# Reshaping a minibinder against NusB

The starting design is a helical minibinder of 81 residues, modelled against the transcription antitermination protein NusB from the Bacteroidota/Chlorobiota group.

Target sequence: MKKEKPLVNFEYILQKFPGKGGWTYVEIPEVFQNKNNPFGWVKVKGSIDDFELNQYKLMPMGNGKLFLPVKAEIRKKIKKEKGDYVKVILYTDDSSLKIPQEIIECFKNEPKITYTTFLSFTEGQKKSYLDWIYQAKSDETKANRILTMMDRLQKGLRLHDKNATD

Starting binder: MKEKKIFREKRYLRRKLVVLLRILARNDPRESYKDIVNRNYNIFKIFTPEELLEILKKAFKNKPEKFEKLVKAIEEVIKKQ

The predicted pose of the binder on its target:
């Protein structure tokens, strides 16, 4: 099976920006800023050591280069800190979220407001619904969750609005 | 009021079965349609053959091969009853 070519697959040294509250990060000079968004970040997926990265962002450093923030949660799990080397493998996360075809077909059987509401949500809000649907253990539960989503979307509700959090 | 509740429940189950069929039809091609029907027979048996045909037409409007395979599988499962 052919593997997608990574943006980077290399060891980098963990650094920390000077000053209080500075980010712990690695500099990724091989990847260039995305001029098409307001902040220049680049969406990525992959890994840092054994820790899986999903929907991460390389952030601008201000000198034309990008950095990967390495949160405390990650550093605790990989047991590394400033001065340590980490293996970073990154791929472009060029997803817009892919809506499964069966969900698209189901929208066609619902009022049009259902689909337009779903499309108006952020990528994360859409993903929350889709993850919830597909983590169900049975196909019948998946179907129930799809119908629940359709009904909630007619009311403009995100997954966790009111009914999900109470 | 009781008649309206029964009508709403059957309409929901029809809507649910359309959704369920679409989920199942995207599944691993190694899973046979006969197995899908057997596993979910408790839902299929609620509907008459005519109602099932209409549900299948709705679920697979633009996918006649899947429609035909599922019709065959339903017929085979019912035959064993």
């Amino acid at each position: 099976m052919k593997k997608e070519k990574p943006l980077v697959n290399f060891e980098y040294i963990l650094q920390k920006f000077p000053g209080k509250g500075g980010w712990t990060y690695v500099e990724i000079p091989e990847v260039f800023q995305n001029k098409n968004n307001p902040f220049g970040w680049v969406k990525v997926k992959g890994s840092i050591d054994d820790f899986e990265l999903n929907q991460y962002k390389l952030m601008p450093m201000g000198n034309g280069k990008l950095f990967l923030p390495v949160k405390a949660e990650i550093r605790k799990k990989i047991k590394k800190e400033k001065g340590d080397y980490v293996k970073v493998i990154l791929y472009t996360d060029d997803s817009s979220l892919k809506i499964p075809q069966e969900i698209i077909e189901c929208f066609k059987n619902e009022p049009k407001i259902t689909y337009t509401t779903f499309l108006s949500f952020t990528e994360g809000q859409k993903k929350s619904y889709l993850d919830w649907i597909y983590q169900a253990k049975s196909d019948e539960t998946k179907a129930n969750r799809i119908l629940t989503m359709m009904d909630r979307l007619q009311k403009g509700l995100r997954l966790h609005d009111k009914n999900a959090t109470d | 009021m009781k008649e309206k509740k029964i009508f709403r429940e059957k309409r929901y189950l029809r809507r649910k079965l359309v959704v369920l069929l679409r989920i199942l039809a995207r599944n691993d091609p190694r899973e046979s349609y006969k197995d899908i029907v057997n596993r979910n027979y408790n839902i299929f048996k609620i509907f008459t053959p005519e109602e099932l045909l209409e549900i299948l037409k709705k679920a697979f409007k633009n996918k006649p091969e899947k429609f035909e395979k599922l019709v065959k599988a339903i017929e085979e499962v019912i035959k064993k009853q």

All structures and outcomes here come from computation, and none has been tested by experiment. Residues numbered above 100 belong to the target, and lower numbers to the binder.

The binder lays its first helix across a largely helical face of NusB. Val19 and Ile23 sit over a nonpolar patch formed by the target's Cys106, Ala143, Ile146 and Leu147. Around it lie acidic side chains, several paired with the binder's Arg15, Lys16 and Arg39. This design is the initial running best.

## 1. I23M

Ile23 rests against Lys142, Ala143 and Ile146. What happens with a flexible methionine in its place?

Predicted binding is essentially unchanged, so isoleucine stays. Methionine reaches the same residues, suggesting that this spot accepts nonpolar chains of more than one shape.

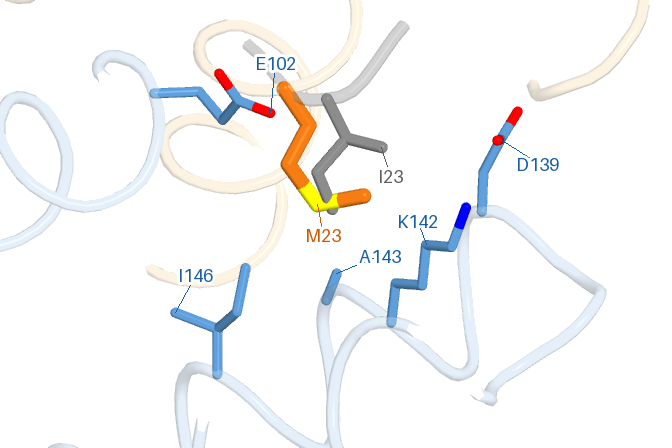
I23M near Lys142, Ala143 and Ile146, with the old side chain gray, the new one orange and target residues blue. The close-ups each come from a single predicted structure, whose polar contacts are dashed; the description keeps to bonds found in a majority of the models.

## 2. Y12F and V19W

Tyr12 touches Leu147, while Val19 contacts Cys106, Ala143, Ile146 and Leu147. How does the binder fare with phenylalanine at 12 and tryptophan at 19?

Predicted binding is sharply reduced, and the variant cannot be placed reliably on the target. Tryptophan plausibly crowds the middle of the interface, although the two replacements are not separated here.

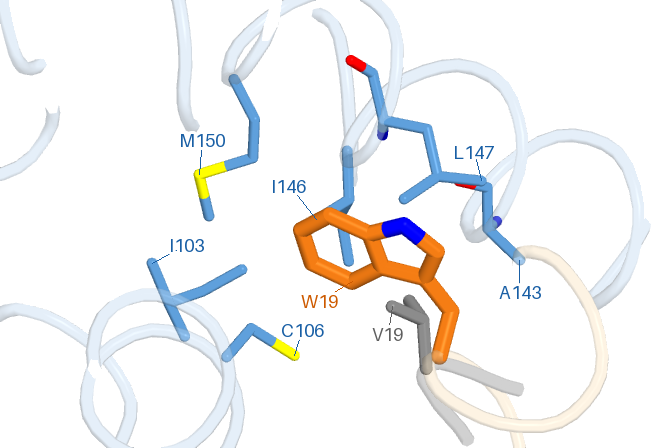
V19W overlaid on the earlier pose, near Cys106, Ala143, Ile146 and Leu147.

## 3. Y12P

Can proline stand in for Tyr12, whose ring lies against Leu147?

The replacement is predicted to weaken binding. Proline keeps no lasting contact with the target, and Lys58 leaves Asn109. Besides removing the ring, it may disturb the helix, since proline lacks a backbone NH for hydrogen bonding.

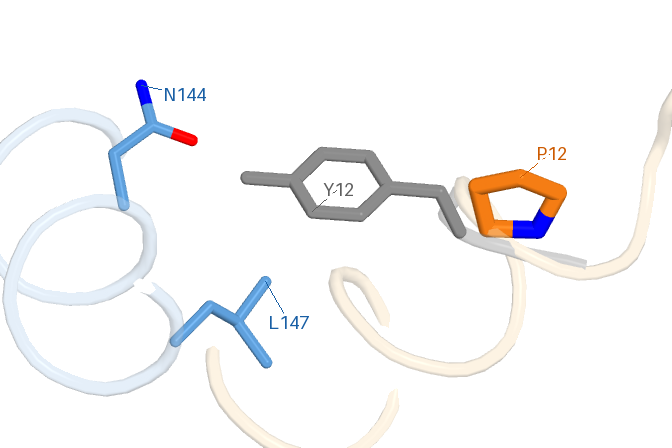
Y12P beside Asn144 and Leu147.

## 4. E9N and V19A

Glu9 has no persistent target contact, whereas Val19 sits on the nonpolar patch. What follows when they become asparagine and alanine?

The pair is predicted to diminish binding greatly, and no dependable pose emerges. Alanine offers less nonpolar surface and asparagine is less favorable in a helix, but this result cannot assign the loss to either one.

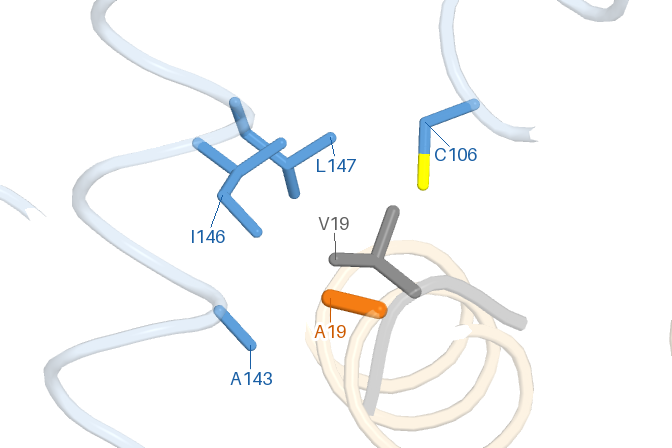
V19A overlaid on the earlier pose, near Cys106, Ala143, Ile146 and Leu147.

## 5. Y12F and L20I

Tyr12 meets Leu147, and Leu20 meets Asp139 and Ala143. Does it matter if one loses its hydroxyl and the other branches closer to the backbone?

Predicted binding is reduced. Phe12 still touches Leu147, but Ile20 keeps only Ala143, and Ile23 slips off that residue. A small shift in packing may be responsible, with either replacement contributing.

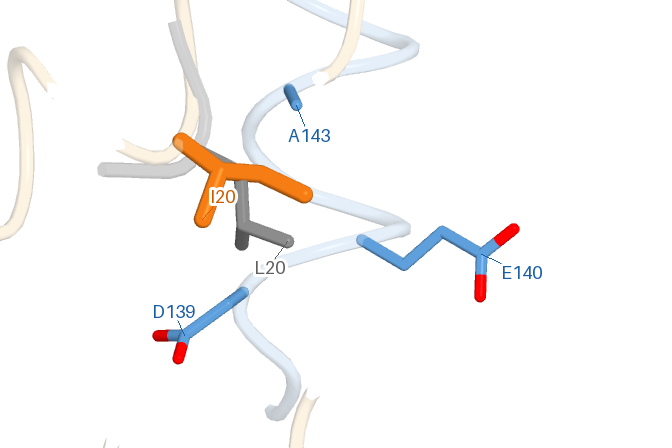
L20I near Asp139, Glu140 and Ala143.

## 6. R22A

Arg22 lies against Glu105 and Cys106, hydrogen bonding to the Glu105 backbone and to Asn109. What does trimming it to alanine do?

Predicted binding holds about level, and the running best stays. Ala22 only grazes Glu102 and Cys106, while Val18 settles against Asn109. The arginine's hydrogen bonds apparently add little, perhaps because water competes for them.

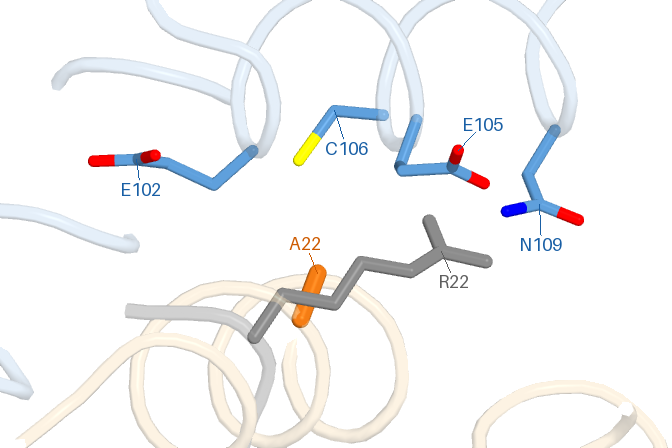
R22A near Glu102, Glu105, Cys106 and Asn109.

## 7. V19I and L24I

Val19 covers the nonpolar patch, and Leu24 touches Asp139. How does isoleucine serve at both positions?

There is no clear change in predicted binding, and neither replacement is kept. Ile19 retains valine's partners, while Ile24 just brushes Asp139. Position 19 seems to have room for an extra carbon.

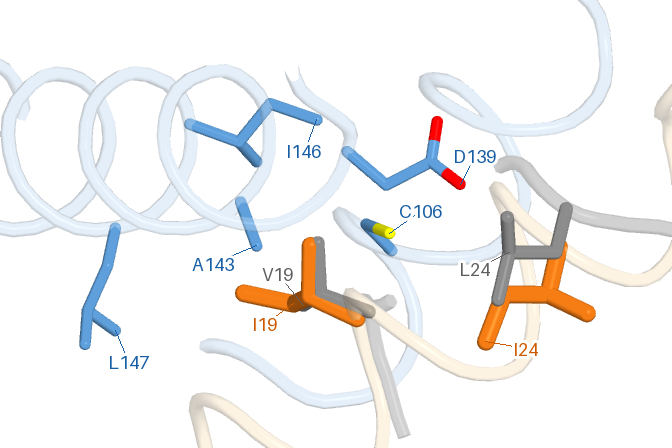
V19I and L24I with Cys106, Asp139, Ala143, Ile146 and Leu147.

## 8. V18P

Val18, in the first helix, makes only glancing contact with Asn109. What does a proline do here?

Predicted binding stays about the same, so valine remains. Pro18 has no stable target contact, Val19 loses Leu147, and the Arg39 salt bridge to Asp139 disappears. Proline usually strains a helix, and the contacts do not explain why it is tolerated.

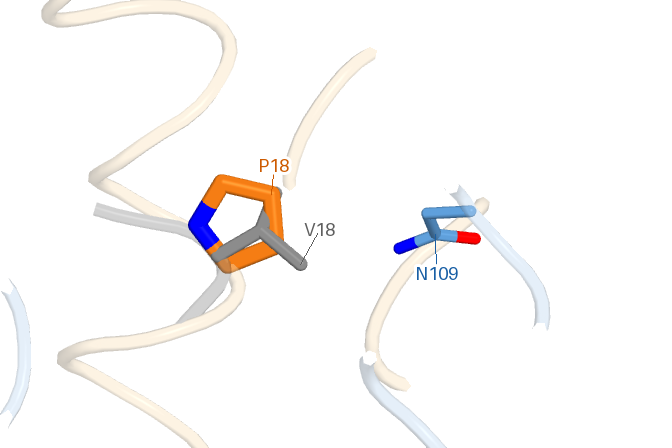
V18P beside Asn109.

## 9. N27F

Asn27 lies in the loop after the first helix, with no regular target contact. What if it becomes phenylalanine?

This single replacement is predicted to weaken binding severely, leaving the binder's placement uncertain. No lost contact accounts for that. The loop may need asparagine's backbone preferences, or the ring may fit poorly among the nearby charged residues.

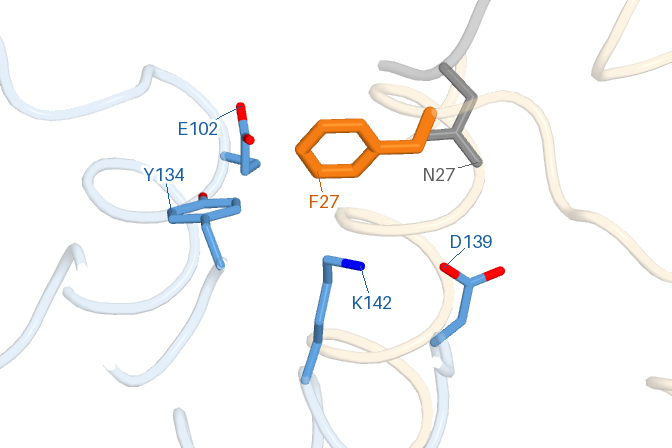
N27F near Glu102, Tyr134, Asp139 and Lys142.

## 10. Y12F, V19W and R26H

Tyr12 touches Leu147, Val19 the nonpolar patch, and Arg26 Glu102. How do phenylalanine, tryptophan and histidine perform together at these positions?

Predicted binding is greatly reduced, with no trustworthy pose. Y12F and V19W already fared this way as a pair, so we learn only that histidine does not rescue them.

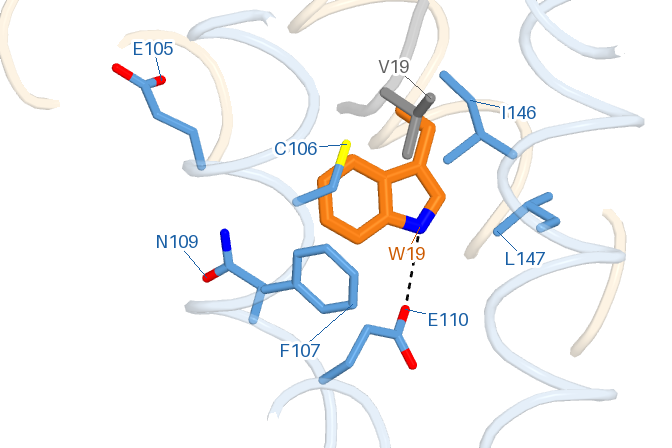
V19W with Cys106, Glu110, Ile146 and Leu147 among the target residues shown.

## 11. R15L

Arg15 forms salt bridges with Glu110 and Asp151 and leans on Leu147. What comes of putting leucine there?

The variant is predicted to diminish binding drastically, and it finds no convincing position on the target. Leucine could supply nonpolar contact but cannot pair with acids, so the salt bridges probably anchor this end of the helix.

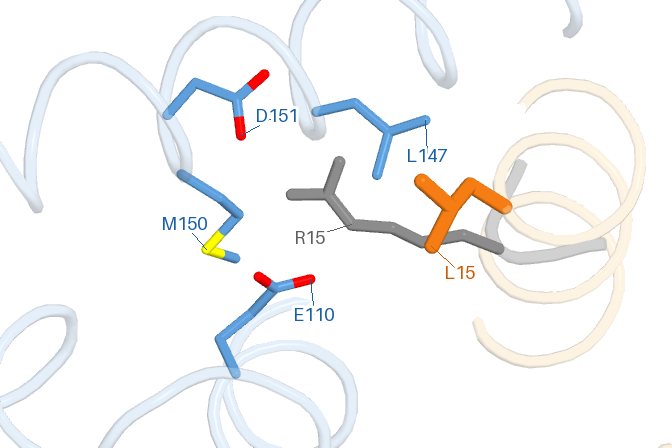
R15L overlaid on the earlier pose, near Glu110, Leu147, Met150 and Asp151.

## 12. L20W

Leu20 lies against Asp139 and Ala143. How does the much larger tryptophan fare?

Predicted binding is heavily reduced, and the arrangement of the complex becomes unreliable. The likely cause is crowding, with too little room for a rigid double ring against the target's helix.

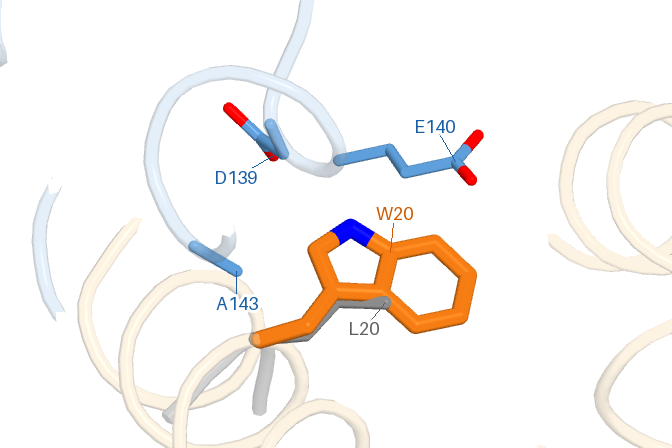
L20W near Asp139, Glu140 and Ala143.

## 13. K16Y and V19A

Lys16 forms a salt bridge with Glu140, hydrogen bonds to Asn144 and touches Leu147, while Val19 occupies the nonpolar patch. What do tyrosine at 16 and alanine at 19 do together?

They are predicted to strengthen binding, and this variant becomes the running best. Tyr16 lies across Glu140, Ala143 and Asn144, and Ala19 touches Ala143 and Ile146. Farther along, Arg26 gains contact with Gln101 and a salt bridge to Glu105, and Asn27 hydrogen bonds to Glu102.

A broad ring beside a small residue may let the helix settle differently. Since V19A also appeared in the much poorer variant with E9N, its effect must be judged with its companions.

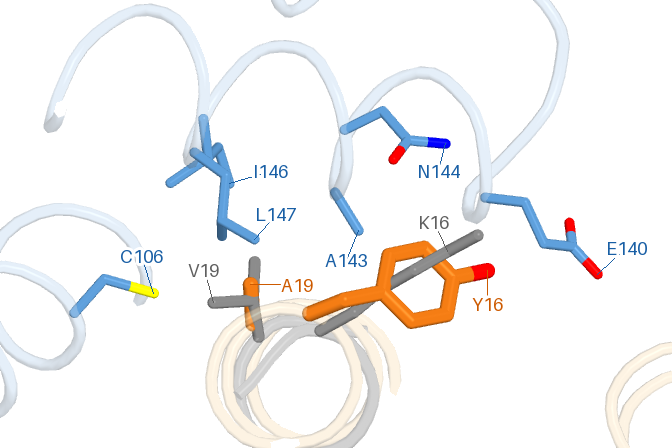
K16Y and V19A with Cys106, Glu140, Ala143, Asn144, Ile146 and Leu147.

## 14. R26Y

Arg26 now touches Gln101 and Glu102 and pairs with Glu105. What is the effect of exchanging its charge for a tyrosine ring?

Predicted binding is improved, and R26Y joins the running best. The salt bridge is gone, but Tyr26 rests against the same residues. Glutamate and glutamine have nonpolar stems, and covering these may be worth more than an exposed charge pair.

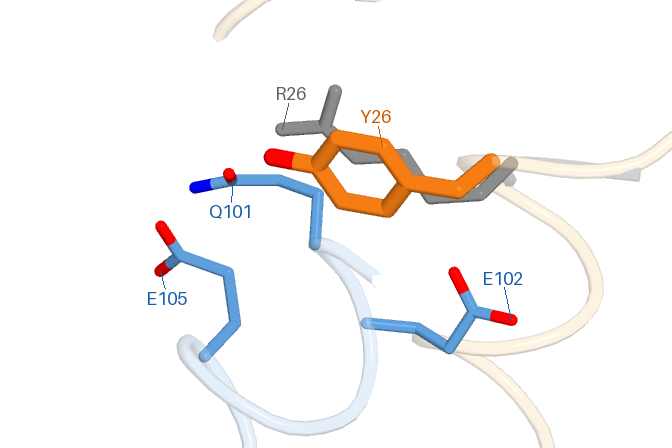
R26Y beside Gln101, Glu102 and Glu105.

## 15. I23L

In the running best, Ile23 contacts Asp139, Lys142, Ala143 and Ile146. Does its isomer leucine behave differently?

Predicted binding is effectively unchanged, and isoleucine stays for now. Leu23 trades Asp139 for Tyr134 and keeps the rest. As with methionine, nonpolar character seems to matter more than exact shape.

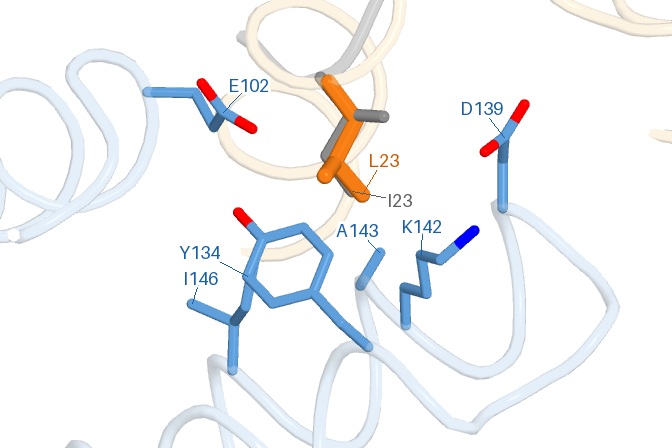
I23L near Tyr134, Asp139, Lys142, Ala143 and Ile146.

## 16. V18S and Y26K

Val18 skims Asn109, and Tyr26 covers Gln101, Glu102 and Glu105. What happens with serine at 18 and lysine at 26?

The combination is predicted to weaken binding substantially. Ser18 gains a hydrogen bond to Asn109, but Lys26 touches only Glu102. Losing the ring's coverage is a plausible cause, given the gain from R26Y, though serine may contribute too.

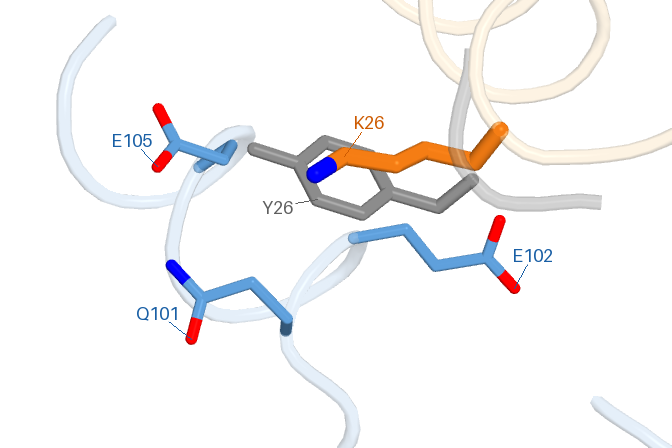
Y26K beside Gln101, Glu102 and Glu105.

## 17. R22T, I23L and K66R

Arg22 touches Glu105 and Cys106, Ile23 contacts Asp139, Lys142, Ala143 and Ile146, and Lys66 in the fourth helix has no consistent target partner. What do threonine, leucine and arginine bring, respectively?

Together they are predicted to boost binding, and all three enter the running best. Thr22 nestles against Glu102 and Cys106, Leu23 meets Lys142, Ala143 and Ile146, and Lys58 regains Asn109. Arg66 makes no sustained contact. Because I23L alone was neutral, a compact fit at 22 is a tempting explanation, but threonine's effect is not isolated.

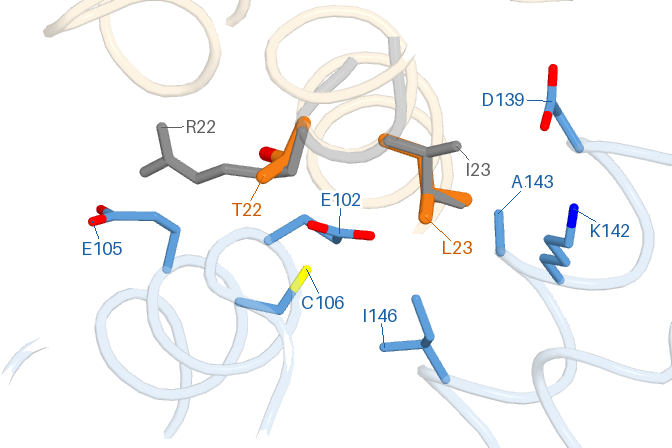
R22T and I23L with Glu102, Cys106, Lys142, Ala143 and Ile146.

## 18. S32K

Ser32 sits in a loop with no enduring target contact. Does a lysine there make a difference?

It is predicted to diminish binding and is not kept. Lys32 also stays clear of the target, yet contacts shift elsewhere: Arg39 and Asn40 lose Glu140, Lys58 loses Asn109, and Arg66 pairs with Asp139. The altered loop may change how the binder sits, though the contacts do not show how.

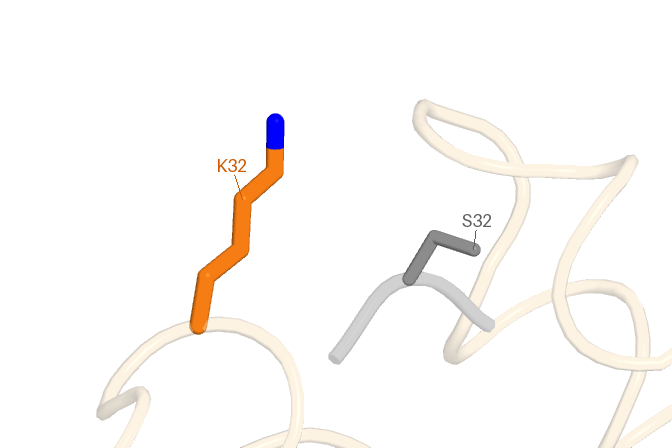
S32K, with the previous binder overlaid on the new pose and no target residue near enough to draw.

## What this target wants

The best design overall is variant 17, carrying K16Y, V19A, R22T, I23L, R26Y and K66R. Its predicted binding is greatly improved over the start, and its interface is modelled with confidence.

Final binder: MKEKKIFREKRYLRRYLVALLTLLAYNDPRESYKDIVNRNYNIFKIFTPEELLEILKKAFKNKPERFEKLVKAIEEVIKKQ

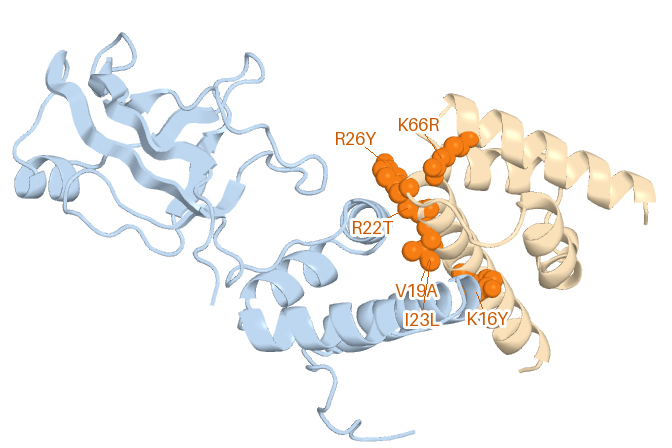
The final complex, with the target pale blue, the binder pale orange and the changed side chains as orange spheres.

The predictions favor an interface carried by the binder's first helix. At one end, they favor Arg15 paired with Glu110 and Asp151, and Tyr12 against Leu147. The middle suits small or medium nonpolar side chains: alanine at 19 when accompanied by Tyr16, leucine at 20, and leucine, isoleucine or methionine at 23. Position 22 can be short.

Along the polar rim, they favor tyrosines lying across target side chains, at 16 over Glu140 and Asn144, and at 26 over Gln101, Glu102 and Glu105. Asn27 adds a hydrogen bond to Glu102, while Arg39 and Asn40 engage Glu140 from the second helix.

They disfavor removing the charge at 15, tryptophan at 20 and probably at 19, proline at 12, and the loop replacements N27F and S32K. On this acidic surface, the modelled preference is for positive charge where it is well paired, and for close-fitting uncharged side chains along much of the remaining helix.